Target, a SprT-like domain-containing protein from a marine sediment metagenome: MRKTTKAEFNRFKKEFQYWVEKFGLKGYKVYFFHKALDGSYAETKVNEQGKVATVTYGLELTKIDCEVGDGPEADAKHEAIHLLLHKIGFLGEQRWTASDEIRDEAERLVIVLEKVL

Starting design, a 72-residue minibinder: VNQEAAEEALRYFDQFFQLAYNRLRQRVRESEERARRDGDSDEVRADQAALAALEEHLEITRDQLEILLALR

In silico complex, binder last:
Amino acid sequence: MRKTTKAEFNRFKKEFQYWVEKFGLKGYKVYFFHKALDGSYAETKVNEQGKVATVTYGLELTKIDCEVGDGPEADAKHEAIHLLLHKIGFLGEQRWTASDEIRDEAERLVIVLEKVL
Amino acid sequence: VNQEAAEEALRYFDQFFQLAYNRLRQRVRESEERARRDGDSDEVRADQAALAALEEHLEITRDQLEILLALR
């Protein structure tokens, strides 16, 4: 396992902001953090009502990610697509019910869009 | 952008939207039925507003994806 660097975090932020602009998502106030994550390399949490996105880049890479990973730019693109799709999923879950189905379908779509965008 | 891949991505988007839409439509139907039994409430109005918002948001996001995927 390797620690991620400040330079990698800065590359992540720059690339995420590029996709925010390209996707027309500047209505969200975006906060970036570089801190430990459990089970993921990056994470986006959204307060849709407040239009706030908290985007976290993880502190660690596995050995496999170091060898085959696409780098912080790919992680940033992946997370920005989640932000693009967030409101649809949010409205589909509508205040009472987190939905594994919506989350899983969103992830499949993110993977497909990531490859063509 | 490969056009076949772009069209497939848009089909995945339509599937994702349909899942969210069907769930919210079902919730609206349930809220309307409760309102018939128990009288009007803020719940049914909130659910109807969320459905209208989702329908409007579809047009915006789908149009943008079509442009980004070079289908327009």
């Amino acid at each position: 396992m390797r620690k991620t660097t400040k330079a990698e975090f800065n590359r992540f932020k720059k690339e995420f902001q590029y996709w925010v602009e390209k996707f027309g998502l500047k209505g969200y106030k975006v906060y970036f953090f570089h801190k430990a994550l459990d089970g993921s390399y990056a994470e986006t949490k959204v307060n849709e009502q407040g239009k706030v996105a908290t985007v976290t880049y993880g502190l660690e890479l596995t050995k496999i990610d170091c060898e085959v990973g696409d780098g912080p730019e790919a992680d940033a693109k992946h997370e920005a697509i989640h932000l693009l799709l967030h409101k649809i999923g949010f409205l589909g879950e509508q205040r009472w019910t987190a939905s594994d189905e919506i989350r899983d379908e969103a992830e499949r779509l993110v993977i497909v869009l990531e490859k063509v965008l | 952008v490969n056009q076949e891949a772009a069209e497939e991505a848009l089909r995945y988007f339509d599937q994702f939207f349909q899942l969210a839409y069907n769930r919210l439509r079902q919730r609206v139907r349930e809220s309307e039925e409760r309102a018939r039994r128990d009288g009007d409430s803020d719940e049914v109005r909130a659910d109807q507003a969320a459905l209208a918002a989702l329908e409007e948001h579809l047009e915006i996001t789908r149009d943008q994806l079509e442009i980004l995927l070079a289908l327009r």

The site was a largely hydrophobic helical surface of the target, including Phe23, Leu85, Ile88, Leu91 and Leu109, bordered by charged residues such as Lys22, Arg95 and Glu105. The binder laid two helices across it. All structures were computed, and every statement about binding is a prediction from a modeled interface, not a measurement. Below, swapped residues are the binder's and the residues they contact are the target's.

The first mutant had leucine in place of Tyr12, glutamate in place of Ala53 and arginine in place of Gln64. Tyr12 had rested on Val112, Ala53 had grazed Leu91, and Gln64 had packed on Phe23 and hydrogen-bonded to its backbone. The mutant came out ahead in the prediction and became the best design so far. Leu12 and Arg64 preserved the old contacts, while Glu53 lay against Leu91 and formed a salt bridge with Lys87, a plausible source of the gain.

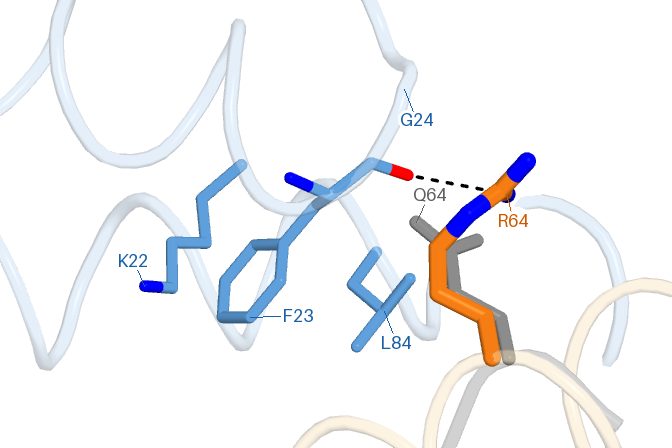
Arginine in place of Gln64 near target Lys22 and Phe23, with the old side chain gray, the new one orange and target residues blue. These views use one predicted model apiece and draw its polar contacts as dashes; some don't hold up in repeat predictions, and the text doesn't count them.

Next came glutamine in place of Ala6, arginine in place of Gln15, serine in place of Arg23 and asparagine in place of Arg27. Arg23 had paired with Glu101 and packed on Ile102; the others had only brushed Val116, Glu105 and Gln94, respectively. The swaps were expected to reduce affinity and were dropped. Arg15 gained a salt bridge with Glu105, Ser23 bonded to the Gly92 backbone and Asn27 to Arg95, but these may not have made up for the lost reach of Arg23.

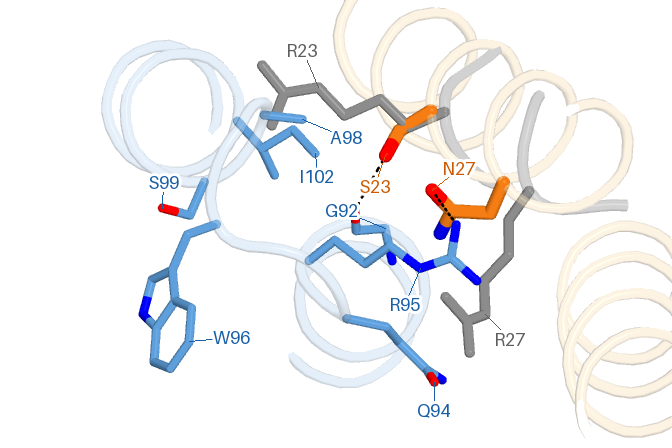
Serine in place of Arg23 and asparagine in place of Arg27, with target Gly92, Arg95 and Ile102.

Another mutant put alanine in place of Phe16, lysine in place of Arg23, methionine in place of Arg64 and isoleucine in place of Leu69. Phe16 had nestled among Leu85, Ile88, Ile102, Glu105, Ala106 and Leu109. Arg23 had engaged Glu101 and Ile102, Arg64 had bonded to Phe23, and Leu69 had covered Val116 and Leu117. This design fell far behind in the prediction. Ala16 left the hydrophobic pocket nearly empty, probably the largest cost, although the other swaps also shed contacts.

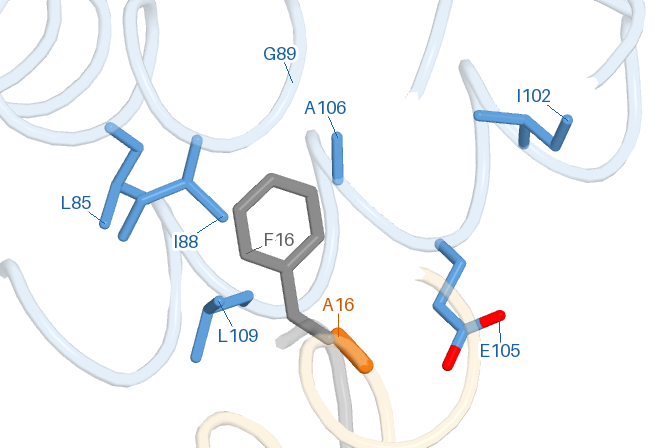
Alanine in place of Phe16, with target Leu85, Ile88, Ala106 and Leu109.

Aspartate in place of Arg27, which had skimmed Gln94, was combined with valine in place of Thr61, which had sat on Leu84. The pair was predicted to stabilize the complex and was carried forward. Asp27 lay against Arg95, putting negative charge where a positive one had been, and Val61 offered Leu84 a methyl group instead of a hydroxyl. Either could have accounted for the gain.

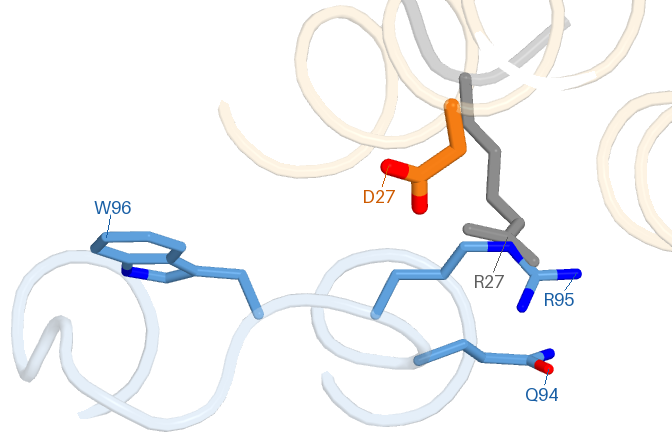
Aspartate in place of Arg27, with target Gln94, Arg95 and Trp96.

The following mutant carried histidine in place of Phe13, glutamine in place of Phe17 and isoleucine in place of Leu68. Phe13 had packed against Leu85, Ile88 and Leu109, Phe17 had grazed Ile88, and Leu68 had leaned on Lys22 and Phe23. Affinity was expected to drop sharply. The binder shifted and none of the new side chains held a steady contact, suggesting that the polar replacements had removed a hydrophobic anchor.

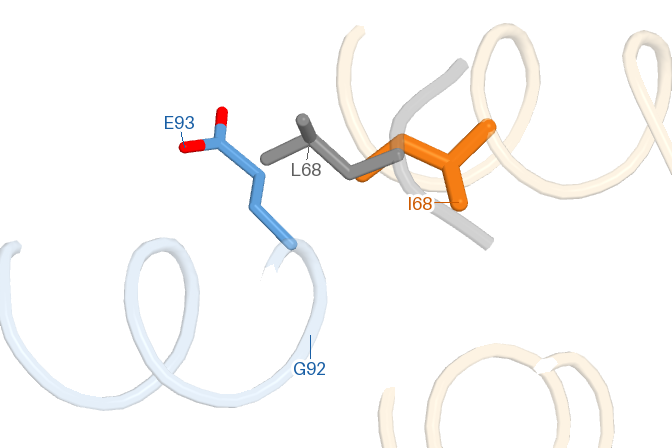
Isoleucine in place of Leu68, with the old binder laid onto the new pose and target Gly92 and Glu93 drawn.

Methionine in place of Phe16, tryptophan in place of Asp27, alanine in place of His57 and valine in place of Leu68 were tested together. The old residues had contacted, in order, the Leu85 pocket, Arg95, Lys87 with Ile88, and Lys22 with Phe23. The mutant came out behind in the prediction. Trp27 and Val68 kept their partners, but Met16 no longer reached Glu105 or Leu109, and Ala57 scarcely met Ile88. Thinner packing around Ile88 was a likely cause.

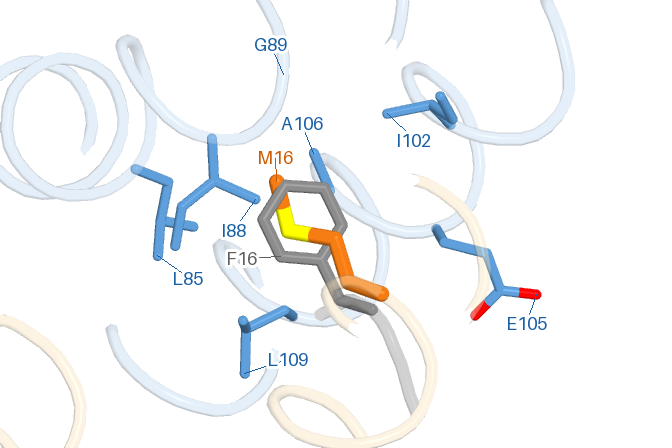
Methionine in place of Phe16, with target Leu85, Ile88, Ala106 and Leu109.

A further mutant had histidine in place of Glu8, serine in place of Ala20 and glutamate in place of Leu71. Only Ala20 had made steady contact, with Ile88. Predicted affinity was essentially unchanged, and the swaps were not kept. Ser20 added a hydrogen bond to the Ile88 backbone, Glu71 paired with Lys22, and His8 brushed Val112. Such polar contacts may have been worth little more than the water they displaced.

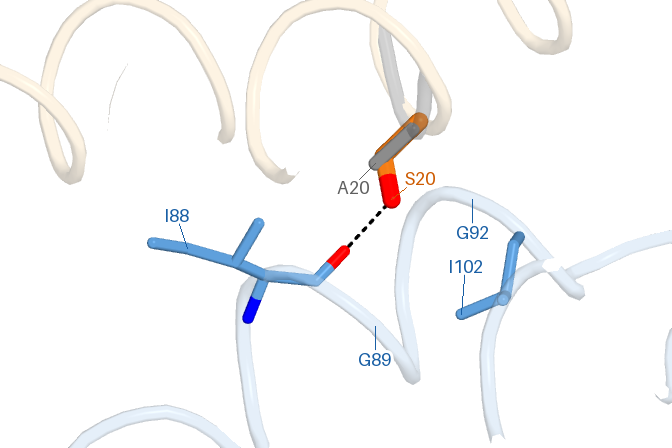
Serine in place of Ala20, with target Ile88, Gly89 and Gly92.

Glutamate in place of the non-contacting Leu71 was then paired with alanine in place of Leu19, which had lain across Glu101, Ile102 and Glu105. The result was about level in the prediction, so the best design so far stood. Glu71 again found Lys22, and Ala19 still touched Glu101 and Ile102, suggesting that this partly acidic patch did not need a large hydrophobic residue.

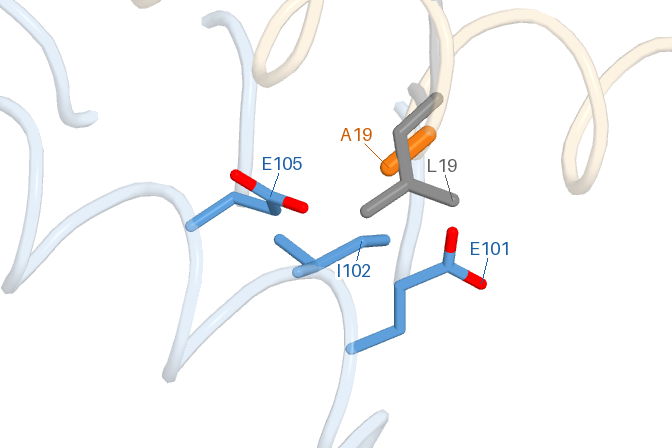
Alanine in place of Leu19, with target Glu101, Ile102 and Glu105.

Isoleucine in place of Leu19, at the same patch, came with glutamate in place of Arg64, which had packed on Phe23 and bonded to the Lys22 backbone. These swaps were predicted to destabilize the complex. Ile19 lost Ile102, and Glu64 made only glancing contact. A carboxylate cannot donate a hydrogen bond to a backbone carbonyl, which may explain part of the loss.

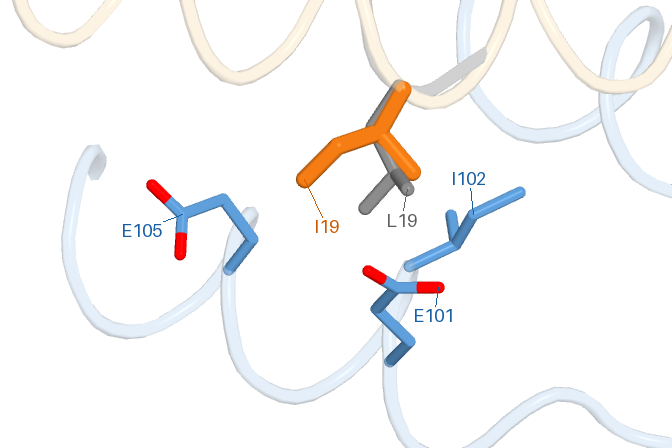
Isoleucine in place of Leu19, with target Glu101, Ile102 and Glu105.

The next mutant had phenylalanine in place of both Ala9 and Leu54. Ala9 had lightly touched Leu109, Val112, Leu113 and Val116, and Leu54 had packed on Ile88 and Leu91. It was expected to reduce affinity greatly. Both rings found hydrophobic partners, but the binder moved, Phe13 lost Ile88 and Leu109, and Phe16 lost Leu85. The added bulk apparently pried the existing anchors loose.

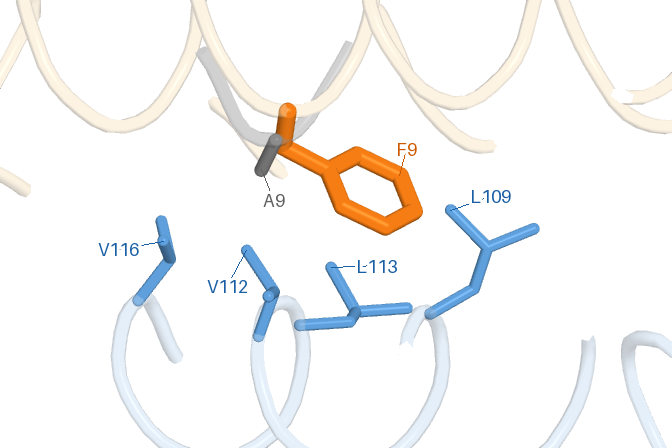
Phenylalanine in place of Ala9, with target Leu109, Val112, Leu113 and Val116.

Methionine in place of Phe16, in the Leu85 pocket, returned alongside lysine in place of Phe17, at the edge of Ile88. The prediction put this mutant behind. Met16 again missed Leu109, Lys17 made no lasting contact, and the binder's Ala20 and His57 came away from Ile88. A flexible chain seemed to fill the pocket less well than a ring, though the lysine may have shared the blame.

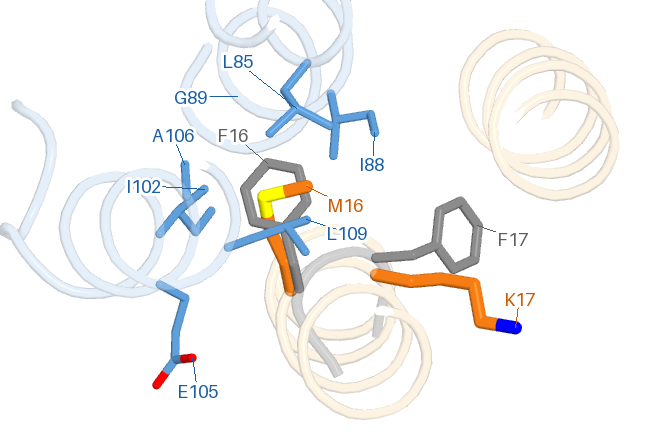
Methionine in place of Phe16 and lysine in place of Phe17, with target Leu85, Ile88 and Leu109.

Proline in place of Leu24, which had rested on Leu91, was tested with isoleucine in place of Leu65, which had rested on Leu84 and Leu113. The complex was predicted to be strongly destabilized. Ile65 kept both partners, whereas Pro24 traded Leu91 for Gly92. Proline lacks the amide hydrogen that a helix needs, so strain in the binder's first helix was the likelier cause.

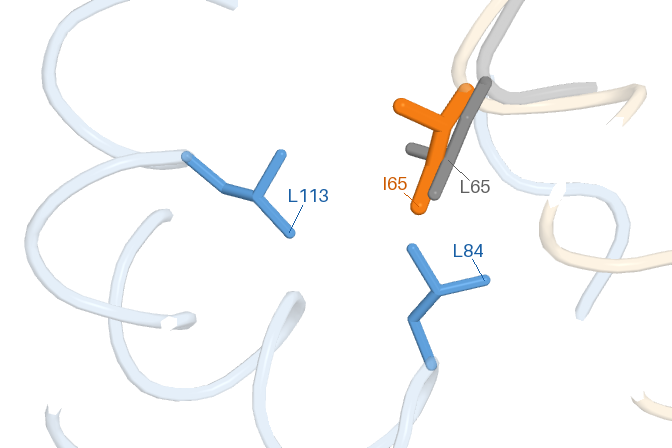
Isoleucine in place of Leu65, with target Leu84 and Leu113.

Another design had asparagine in place of Ala20, serine in place of Arg23, and threonine in place of both His57 and Val61. Ala20 had touched Ile88, Arg23 had by now only skimmed Gly92, Trp96, Ser99 and Ile102, His57 had covered Lys87 and Ile88, and Val61 had met Leu84. It came out far behind in the prediction. The contacts did little to explain this: both threonines kept their partners, Ser23 bonded to Gly92, and Asn20 reached further, to Gly92 and Ile102. Burying polar groups against hydrophobic residues may have been costly.

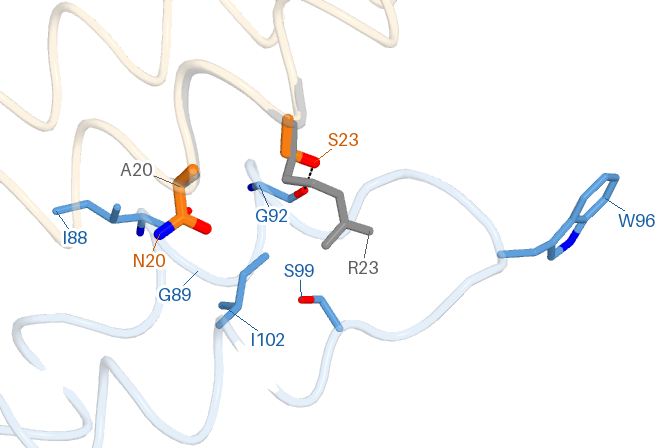
Asparagine in place of Ala20 and serine in place of Arg23, with target Ile88, Gly92 and Ile102.

Arginine in place of Gln15, alanine in place of Leu19, serine in place of Ala20 and histidine in place of Ala46 were then combined. Gln15 had grazed Glu105, Leu19 had spanned Glu101, Ile102 and Glu105, Ala20 had touched Ile88, and Ala46 had had no steady partner. The set was expected to enhance affinity and became the best design so far. Arg15 paired with Glu105 despite the nearby Arg108, Ser20 bonded to the Ile88 backbone, and His46 bonded to Gln94. Ala19 may have made room for the binder's Arg23, which settled on Ile102 and bonded to the Thr97 backbone. All but His46 had appeared in mutants with no predicted gain, so the benefit could have come from the histidine or from the combination.

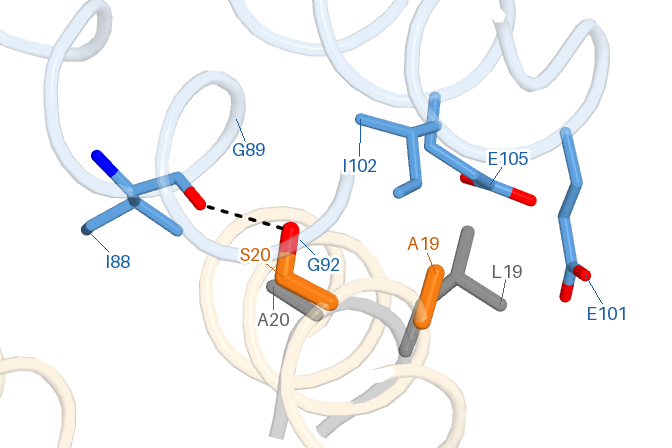
Alanine in place of Leu19 and serine in place of Ala20, with target Ile88, Glu101, Ile102 and Glu105.

Histidine in place of Arg64 came next, with methionine in place of Leu68. Arg64 had bonded to the backbone of Lys22 and Phe23, and Leu68 had packed on both. Predicted affinity declined. Met68 kept its contacts, while His64 stayed on Phe23 but lost the hydrogen bonds, probably because it was too short.

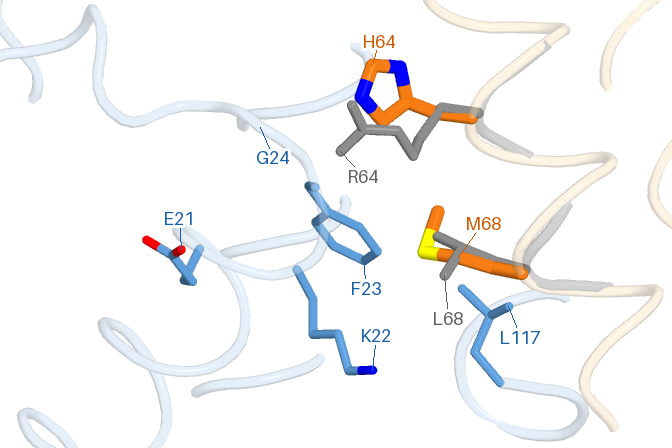
Histidine in place of Arg64 and methionine in place of Leu68, with target Lys22, Phe23 and Leu117.

Methionine in place of Arg23 was paired with valine in place of Glu53. Arg23 had bonded to Thr97 and Ser99 and packed on Ile102, and Glu53 had bridged to Lys87 while touching Leu91. The prediction showed no clear change, and neither swap was kept. Met23 lay along Gly92, Thr97, Ser99 and Ile102, and Val53 retained only Leu91. Nonpolar packing may have offset the lost polar bonds.

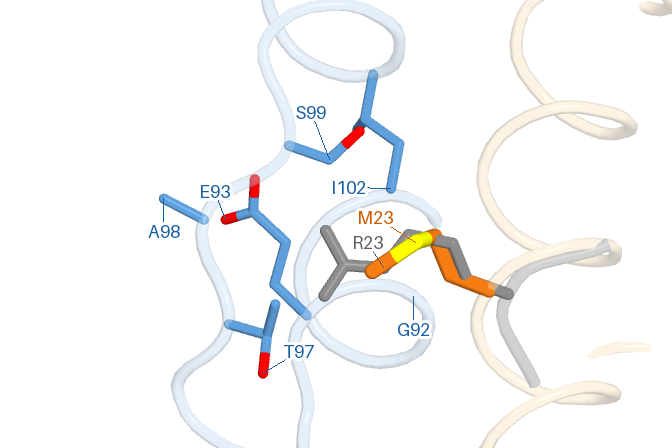
Methionine in place of Arg23, with target Gly92, Thr97, Ser99 and Ile102.

The best design overall carried Leu12, Arg15, Ala19, Ser20, Asp27, His46, Glu53, Val61 and Arg64. It came out far ahead of the start in the prediction, with a confidently modeled interface.

Final design: VNQEAAEEALRLFDRFFQASYNRLRQDVRESEERARRDGDSDEVRHDQAALAELEEHLEIVRDRLEILLALR

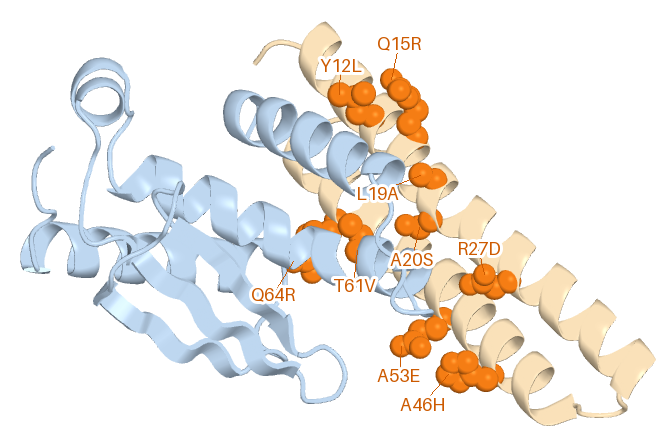
The final complex, with the target pale blue, the binder pale orange and side chains that differ from the start as orange spheres.

Because swaps were always grouped, the preferences at single positions remained inferences. The predictions favored a hydrophobic core, with the binder's Phe13 and Phe16 against target Leu85, Ile88 and Leu109. Leucines at binder positions 24, 54, 65, 68 and 69, together with His57 and Val61, extended that packing. Small residues suited positions 9, 19 and 20, and position 23 suited a long side chain, arginine or methionine, that reached target Ile102.

At the rim, the predictions favored complementary polar groups: Arg15 toward target Glu105, acidic residues and His46 around target Gln94 and Arg95, and a long hydrogen-bond donor at position 64 for the backbone of target Lys22 and Phe23. Extra salt bridges did not reliably help. The designs predicted to bind worst had shrunk the aromatic anchors or made them polar, crowded them with new rings, put proline in a helix, or pressed several polar side chains onto the hydrophobic surface.